# Side-chain edits in a minibinder against a Bacillus DUF3846 protein

The binder covered a surface of strands and loops on a Bacillus DUF3846 domain-containing protein, where aromatic and aliphatic side chains lay among charged ones.

Target sequence: MWREQKMQGIDILVKENGSFKWKSNKVTSQDDIYKIVGVTQEHITLPHNIYLVVNDEAEKEPGNINLMMLWDDEPFSHHPVFGPVFLTGVTEAGQFISLTDFQKKWIARHLAHVALKNGMNVLAIDLRNGGAIA

Starting 84-residue helical minibinder: PAEERAELFRKLSFRRLLALFRGLAAFHRRLRSEGLSEEEKRARVREYYADPERRAYVDMYYVMVLGGEPDAFDDNEAFVDFAL

Computed backbone of the complex, before any changes:
């Protein structure tokens, strides 16, 4: 859910397919969000009040894999995420707010590179061990 | 067959994929904890994956993540072997 923050906007991190970098972006309106993930949004809840926001209707096929989520294995540790995405901070009510320096540092510490057996190399967000660094 | 399952997967929303993932994880946790014989486990897997969405998720995981062949599980017993 997006609510405008009175002309200030919010700081988010955007990742496009094929990139291994998160780009800082400042979004000031719902239209800015729609340009990244479209109008039908879904999210994954991460620790520390962070959402990974995705296009619910992105094409679910190998060529559209953007990154992987890594969870504790039982039996599947990898979950593909399709299309462009962004990371944002959230309130307890689910309102998007700027990522803090702490949240950005947490994100950076939980990135991994994954070589899939089909030959793809993708960035992953590593949540194994409950998101704790072992 | 394999193409039909891939088409079904392509049409699922991300919300539905996450729900399937969580359900599959819970199912396999229970299966391992129940002390079932191998044959009982196979029967449970066959029943659980009779649902085409659950089946499609695992088929596409095999292809997308593990690099497997799309038609590897045209034999349902090969699928059951993989799922266990």
């Amino acid at each position: 859910m997006w609510r405008e923050q009175k002309m200030q906007g919010i700081d988010i991190l955007v990742k496009e397919n094929g990139s291994f970098k998160w780009k800082s972006n400042k979004v000031t309106s719902q239209d800015d969000i729609y340009k990244i993930v479209g109008v039908t949004q879904e999210h994954i809840t991460l620790p520390h009040n962070i959402y990974l926001v995705v296009n619910d209707e992105a094409e679910k096929e190998p060529g559209n894999i953007n990154l992987m989520m890594l969870w504790d294995d039982e039996p599947f540790s990898h979950h593909p995420v399709f299309g462009p995405v962004f990371l944002t901070g959230v309130t307890e009510a689910g309102q998007f707010i700027s990522l803090t320096d702490f949240q950005k540092k947490w994100i950076a510490r939980h990135l991994a590179h994954v070589a899939l057996k089909n030959g793809m190399n993708v960035l992953a967000i590593d949540l194994r061990n409950g998101g704790a660094i072992a | 067959p394999a193409e039909e399952r891939a088409e079904l997967f392509r049409k699922l929303s991300f919300r539905r994929l996450l729900a399937l993932f969580r359900g599959l994880a819970a199912f396999h946790r229970r299966l391992r904890s129940e002390g079932l014989s191998e044959e009982e486990k196979r029967a449970r897997v066959r029943e659980y994956y009779a649902d085409p969405e659950r089946r499609a998720y695992v088929d596409m995981y095999y292809v997308m993540v593990l690099g497997g062949e799309p038609d590897a599980f045209d034999d349902n017993e090969a699928f059951v072997d993989f799922a266990l």

All complexes were modeled and all binding outcomes predicted from them, rather than measured.

## Trial 1

The Arg15Gln, Arg29Glu and Leu66Arg variant was predicted to bind worse than the start and was dropped. In helix 2, Gln15 preserved the contacts with target Glu42 and Asp56, and position 29 stayed off the interface. In helix 4, Arg66 grazed target Lys117, where like charges may have repelled.

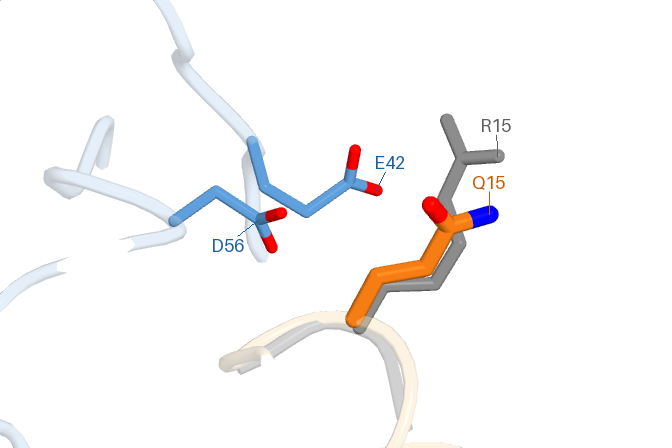
Arg15Gln is shown with target Glu42 and Asp56 (old side chain gray, new orange, target blue). Throughout, dashed lines are the polar contacts of just the one model drawn; the text goes by what most predictions agree on, which may be fewer bonds.

## Trial 2

With Leu18Trp and Leu24Trp, predicted binding weakened. Both helix 2 positions kept their partners, and Trp18 also reached target Trp71. However, binder Phe14 lost target Val81 and binder Phe21 lost target Phe76, suggesting that the bulky rings displaced their neighbors.

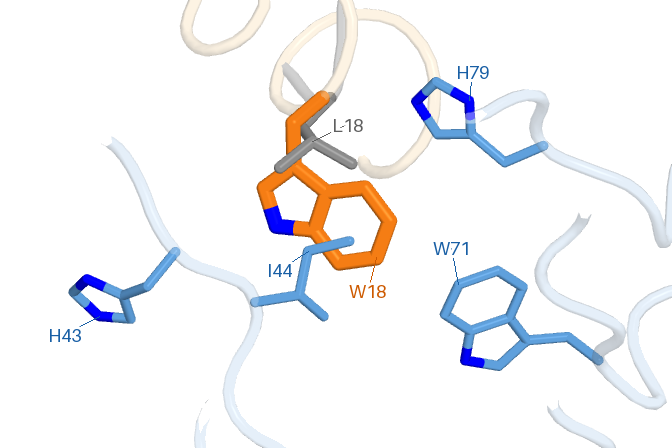
Leu18Trp is shown with target Ile44, Trp71 and His79.

## Trial 3

Arg15Trp, Leu17Glu, Leu18Arg and Tyr61Leu sharply lowered predicted affinity. The variant could not be placed reliably, so its contacts were unknown. Charges had replaced leucines lying against target Lys60, Ile44 and His79, and the ring facing target Phe76 and His78 was gone, but no single edit could be blamed.

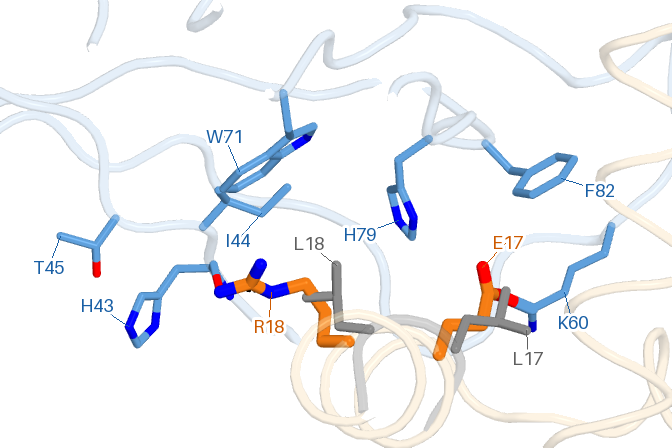
Leu18Arg and Leu17Glu are shown with target Ile44, Lys60 and His79.

## Trial 4

The Tyr57Ile, Val58Ala and Gly67Phe variant bound worse in the model and was dropped. Ile57, in helix 4, lost the tyrosine's packing and hydrogen bond with target His79, while Ala58 still met target Phe76. Loop residue Phe67 settled against target Leu116 and Asn118, apparently without compensating.

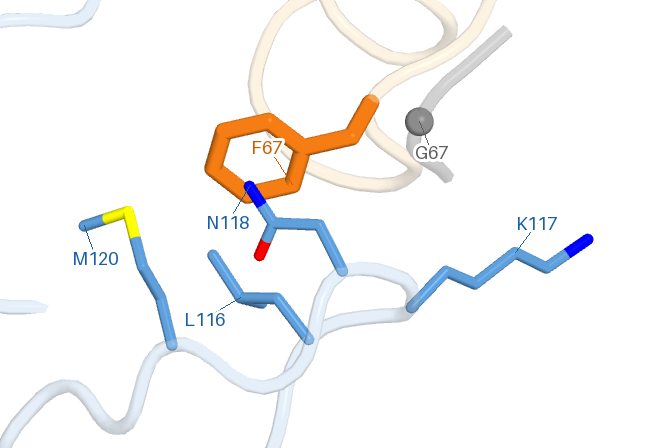
Gly67Phe is shown with target Leu116, Lys117 and Asn118.

## Trial 5

With Leu18Asn and Met64Lys, computed binding weakened. Asn18 lost target Ile44 and only brushed His79. In helix 4, Met64 had nestled among target Glu61, Pro62, Ile65 and Phe82, whereas Lys64 retained only Pro62. Both polar replacements probably sacrificed useful hydrophobic packing.

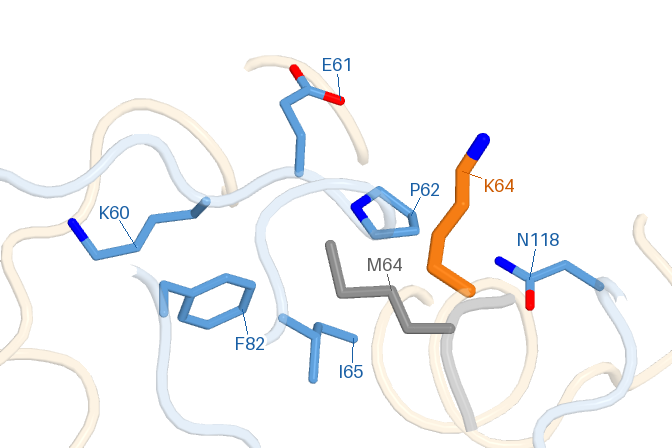
Met64Lys is shown with target Pro62, Ile65 and Phe82.

## Trial 6

Phe14Tyr, Arg15Phe, Leu17Phe and Val58Thr greatly lowered predicted affinity. In helix 2, Tyr14 lost target His79, Val81 and a backbone-to-backbone hydrogen bond with Asp56, and Phe15 lost target Glu42 and its own bond to Asp56. Phe17 gained target His79 and Phe82, and Thr58 kept target Phe76. Loosened anchoring at Asp56 was a plausible cause.

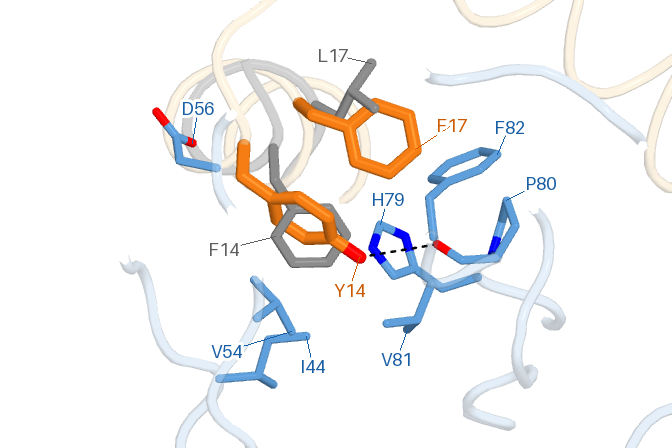
Phe14Tyr and Leu17Phe are shown with target Asp56, His79 and Phe82.

## Trial 7

The Phe9Leu, Arg15Ser, Ala25Pro and Arg32Ala variant was dropped for weaker predicted binding. Leu9, in helix 1, lost target Phe82 and scarcely reached Lys60, and Ala32 gave up a salt bridge to target Glu74. Ser15 kept the arginine's contacts. Pro25 met target Asp73 and Phe76, but may have strained helix 2.

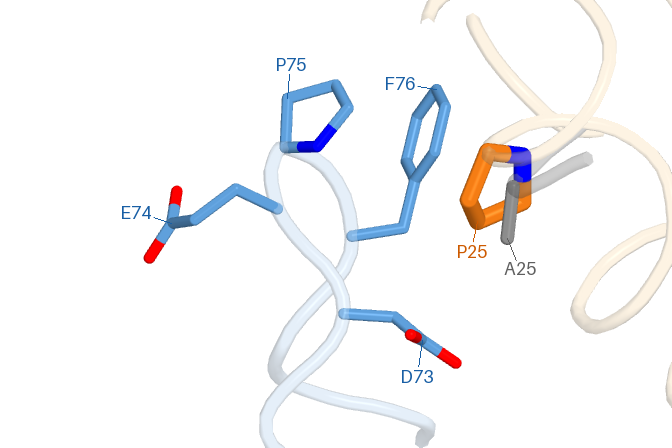
Ala25Pro is shown with target Asp73 through Phe76.

## Trial 8

With Leu24Glu, Arg29His and Tyr61Lys, modeled binding weakened greatly. Glu24 shifted from target Phe76 to Pro75, Lys61 traded target His78 for His79 and Pro80, and His29 made no lasting contact. Placing charges around the target's Phe76 ring was probably unfavorable.

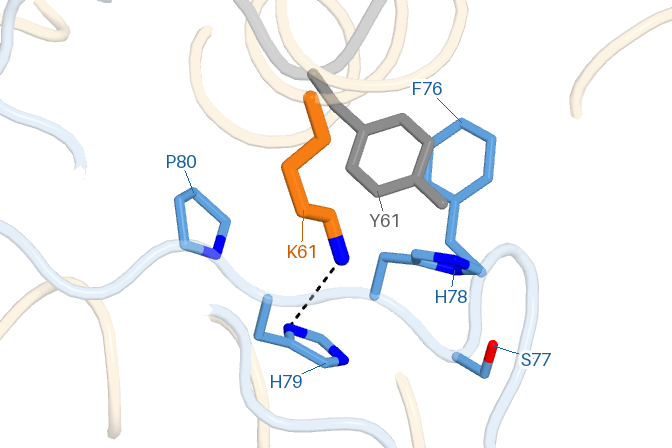
Tyr61Lys is shown with target Phe76 through Pro80.

## Trial 9

Arg32His, Tyr57His, Met64Phe and Leu66Tyr lowered predicted affinity. His32 lost the salt bridge to target Glu74, and His57 the hydrogen bond to target His79. Phe64 preserved the methionine's packing but not its backbone bond to target Asn118, while Tyr66 only skimmed target Lys117. The lost polar links may explain the decline.

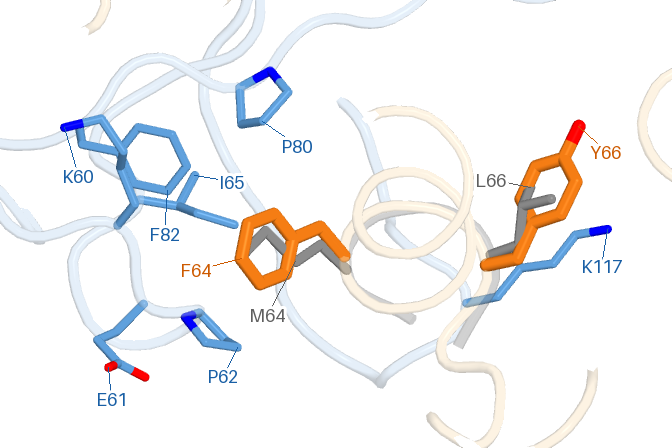
Met64Phe and Leu66Tyr are shown with target Pro62, Ile65, Phe82 and Lys117.

## Trial 10

The Phe14Trp and Tyr61Gln variant was predicted to bind worse, leaving the start as the best design so far. Trp14 reproduced the phenylalanine's contacts. Gln61 exchanged packing against target His78 for a hydrogen bond to its backbone, and binder Leu18 and Leu24 lost target His79 and Phe76, respectively, suggesting a looser fit.

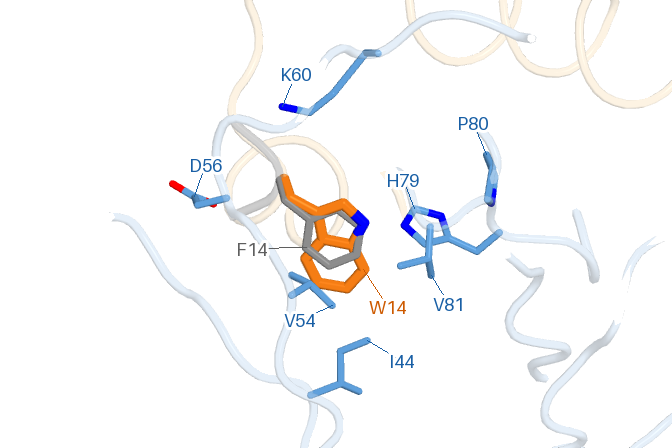
Phe14Trp is shown with target Ile44, Val54, Asp56 and Val81.

## Trial 11

With Phe14Gln and Ala25Val, predicted binding improved, and both edits were carried forward. Gln14 surrendered much of the ring's packing but kept the bonds to target Asp56 and added hydrogen bonds to the backbone of target Asn55 and Phe82. Val25 only grazed target Phe76. An amide satisfying backbone groups offered a likely explanation, although neither edit was tested alone.

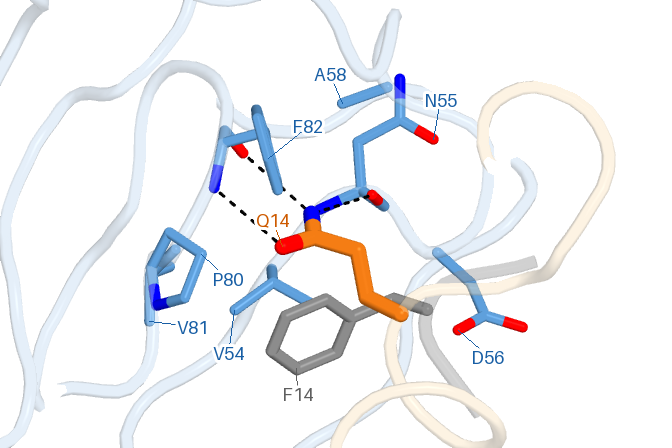
Phe14Gln is shown with target Asn55, Asp56 and Phe82.

## Trial 12

Gln14Asn and Met64Ala sharply lowered computed affinity relative to the new best design. Asn14 preserved the glutamine's hydrogen bonds. Ala64 lost the methionine's packing around target Pro62, Ile65 and Phe82 and its backbone bond to Asn118, making that truncation the likelier cause.

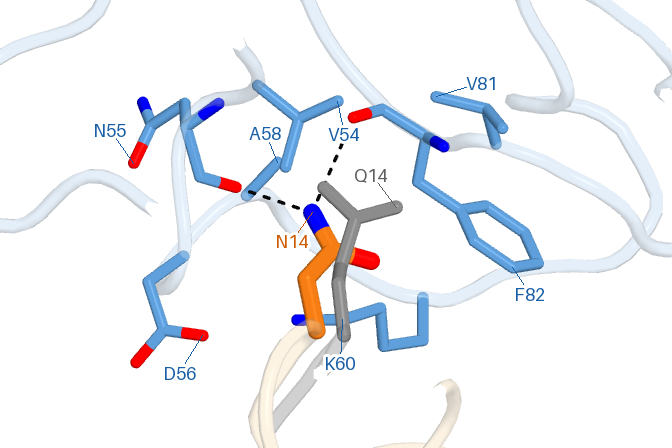
Gln14Asn is shown with target Asn55, Asp56, Lys60 and Phe82.

## Trial 13

The Phe9Trp, Leu24Met and Leu66Glu variant was predicted to bind better and was kept. Trp9 retained target Lys60 and Phe82, reached Pro80 and hydrogen-bonded to the Lys60 backbone, which a phenylalanine ring cannot do. Met24 stayed against target Phe76, and Glu66 turned a marginal contact with target Lys117 into a salt bridge. Either polar addition could have helped.

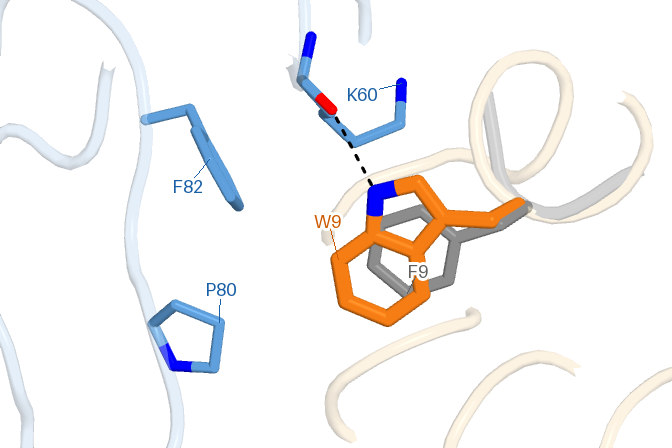
Phe9Trp is shown with target Lys60, Pro80 and Phe82.

## Trial 14

With Phe21Arg, Asp59Thr, Ala78Val and Phe79Leu, modeled binding improved, and this variant became the best design so far. Arg21, in helix 2, still lay against target Trp71, Phe76 and His79, and added a salt bridge to Asp73 and a hydrogen bond to the Phe76 backbone. Its long chain and charged tip appeared to suit this aromatic patch with an acidic edge. The other edits, in helices 4 and 5, made no lasting target contact but may have acted indirectly.

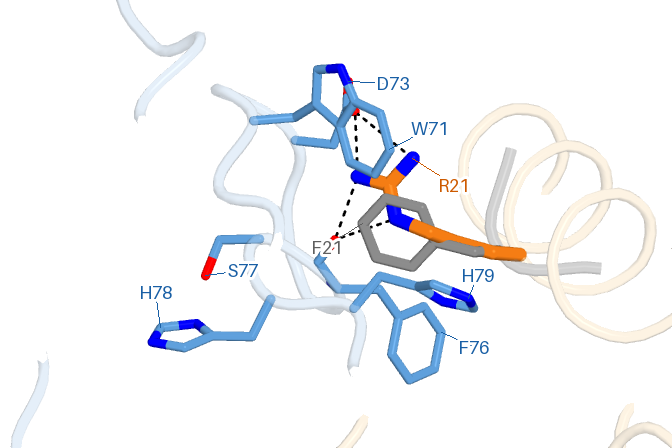
Phe21Arg is shown with target Trp71, Asp73, Phe76 and His79.

## Trial 15

Arg21Asn, Val65Asp and Glu66Tyr lowered predicted affinity. Asn21 hydrogen-bonded to target Trp71 and nearby backbone, Asp65 replaced packing against target His78 with a hydrogen bond, and Tyr66 rested on target Lys117. These contacts apparently did not offset the lost salt bridges to target Asp73 and Lys117.

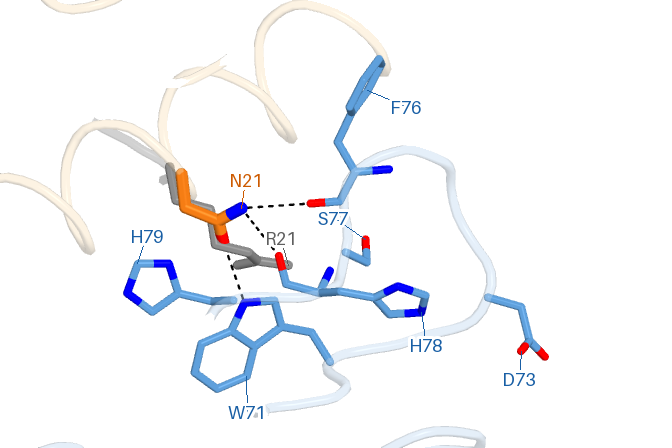
Arg21Asn is shown with target Trp71, Asp73, Phe76 and His78.

## Trial 16

The Arg10Glu, Leu12Glu, Arg21Tyr and Tyr61Thr variant was predicted to bind far worse and was dropped. No reliable complex emerged to explain why. Previously, binder residues 10 and 12 had bonded through their backbones to target Lys60, Arg21 had paired with target Asp73, and Tyr61 had lain against target Phe76 and His78.

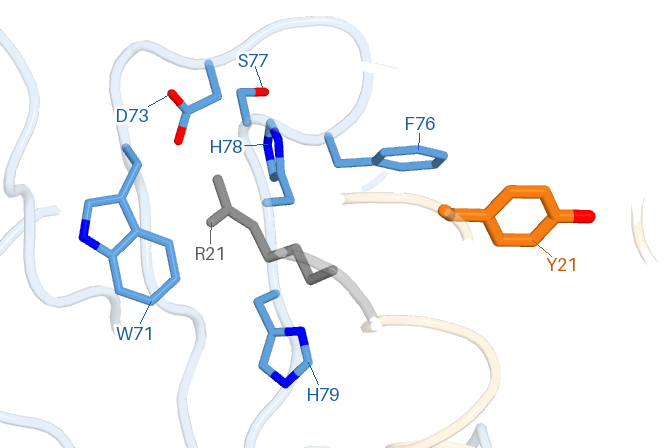
Arg21Tyr, overlaid on the earlier design's pose, is shown with target Trp71, Asp73 and Phe76.

## Trial 17

With Leu12Asn, Ser13Gln, Gln14Arg and Val25Thr, predicted binding weakened greatly. Binder residues 12 to 14, leading into helix 2, disengaged from the target, and binder Trp9 lost target Pro80, Phe82 and its bond to Lys60. Thr25 still met target Asp73. Arginine may have fitted the glutamine's site poorly, though the loop edits could also have been responsible.

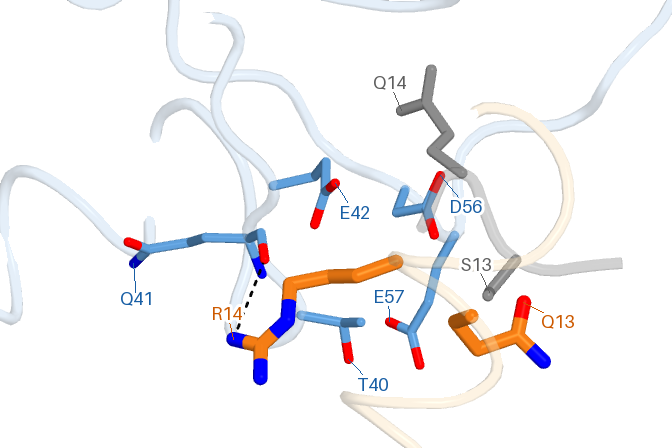
Gln14Arg and Ser13Gln are shown with target Glu42, Asp56 and Glu57, with the old binder overlaid on the new pose.

## The best design and the target's preferences

The design from trial 14 was best overall, with far better predicted binding than the start. It carried Phe9Trp, Phe14Gln, Phe21Arg, Leu24Met, Ala25Val, Asp59Thr, Leu66Glu, Ala78Val and Phe79Leu.

Final sequence: PAEERAELWRKLSQRRLLALRRGMVAFHRRLRSEGLSEEEKRARVREYYADPERRAYVTMYYVMVEGGEPDAFDDNEVLVDFAL

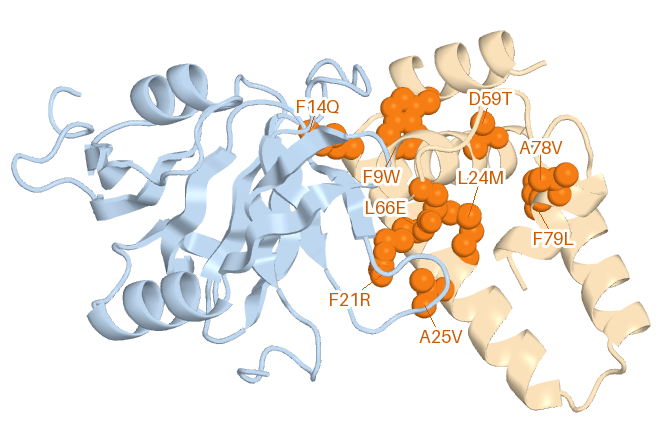
The final complex is shown with the target pale blue, the binder pale orange and the changed side chains as orange spheres.

The predictions favored binder side chains that combined packing with specific polar bonds: tryptophan at 9 against target Lys60 and Phe82, glutamine at 14 reaching the backbone of target Asn55 and Phe82, and arginine at 21 spanning target Trp71, Phe76 and Asp73. They also favored glutamate at 66 opposite target Lys117, and retaining binder Leu18, Tyr57, Tyr61 and Met64, with a nonpolar residue at 24 against target Phe76.

They disfavored shortening or charging binder Met64, replacing either tyrosine, crowding positions 18 and 24, and disturbing the backbone bonds to target Asp56 and Lys60. Because every trial combined edits, these preferences for individual positions remained inferences.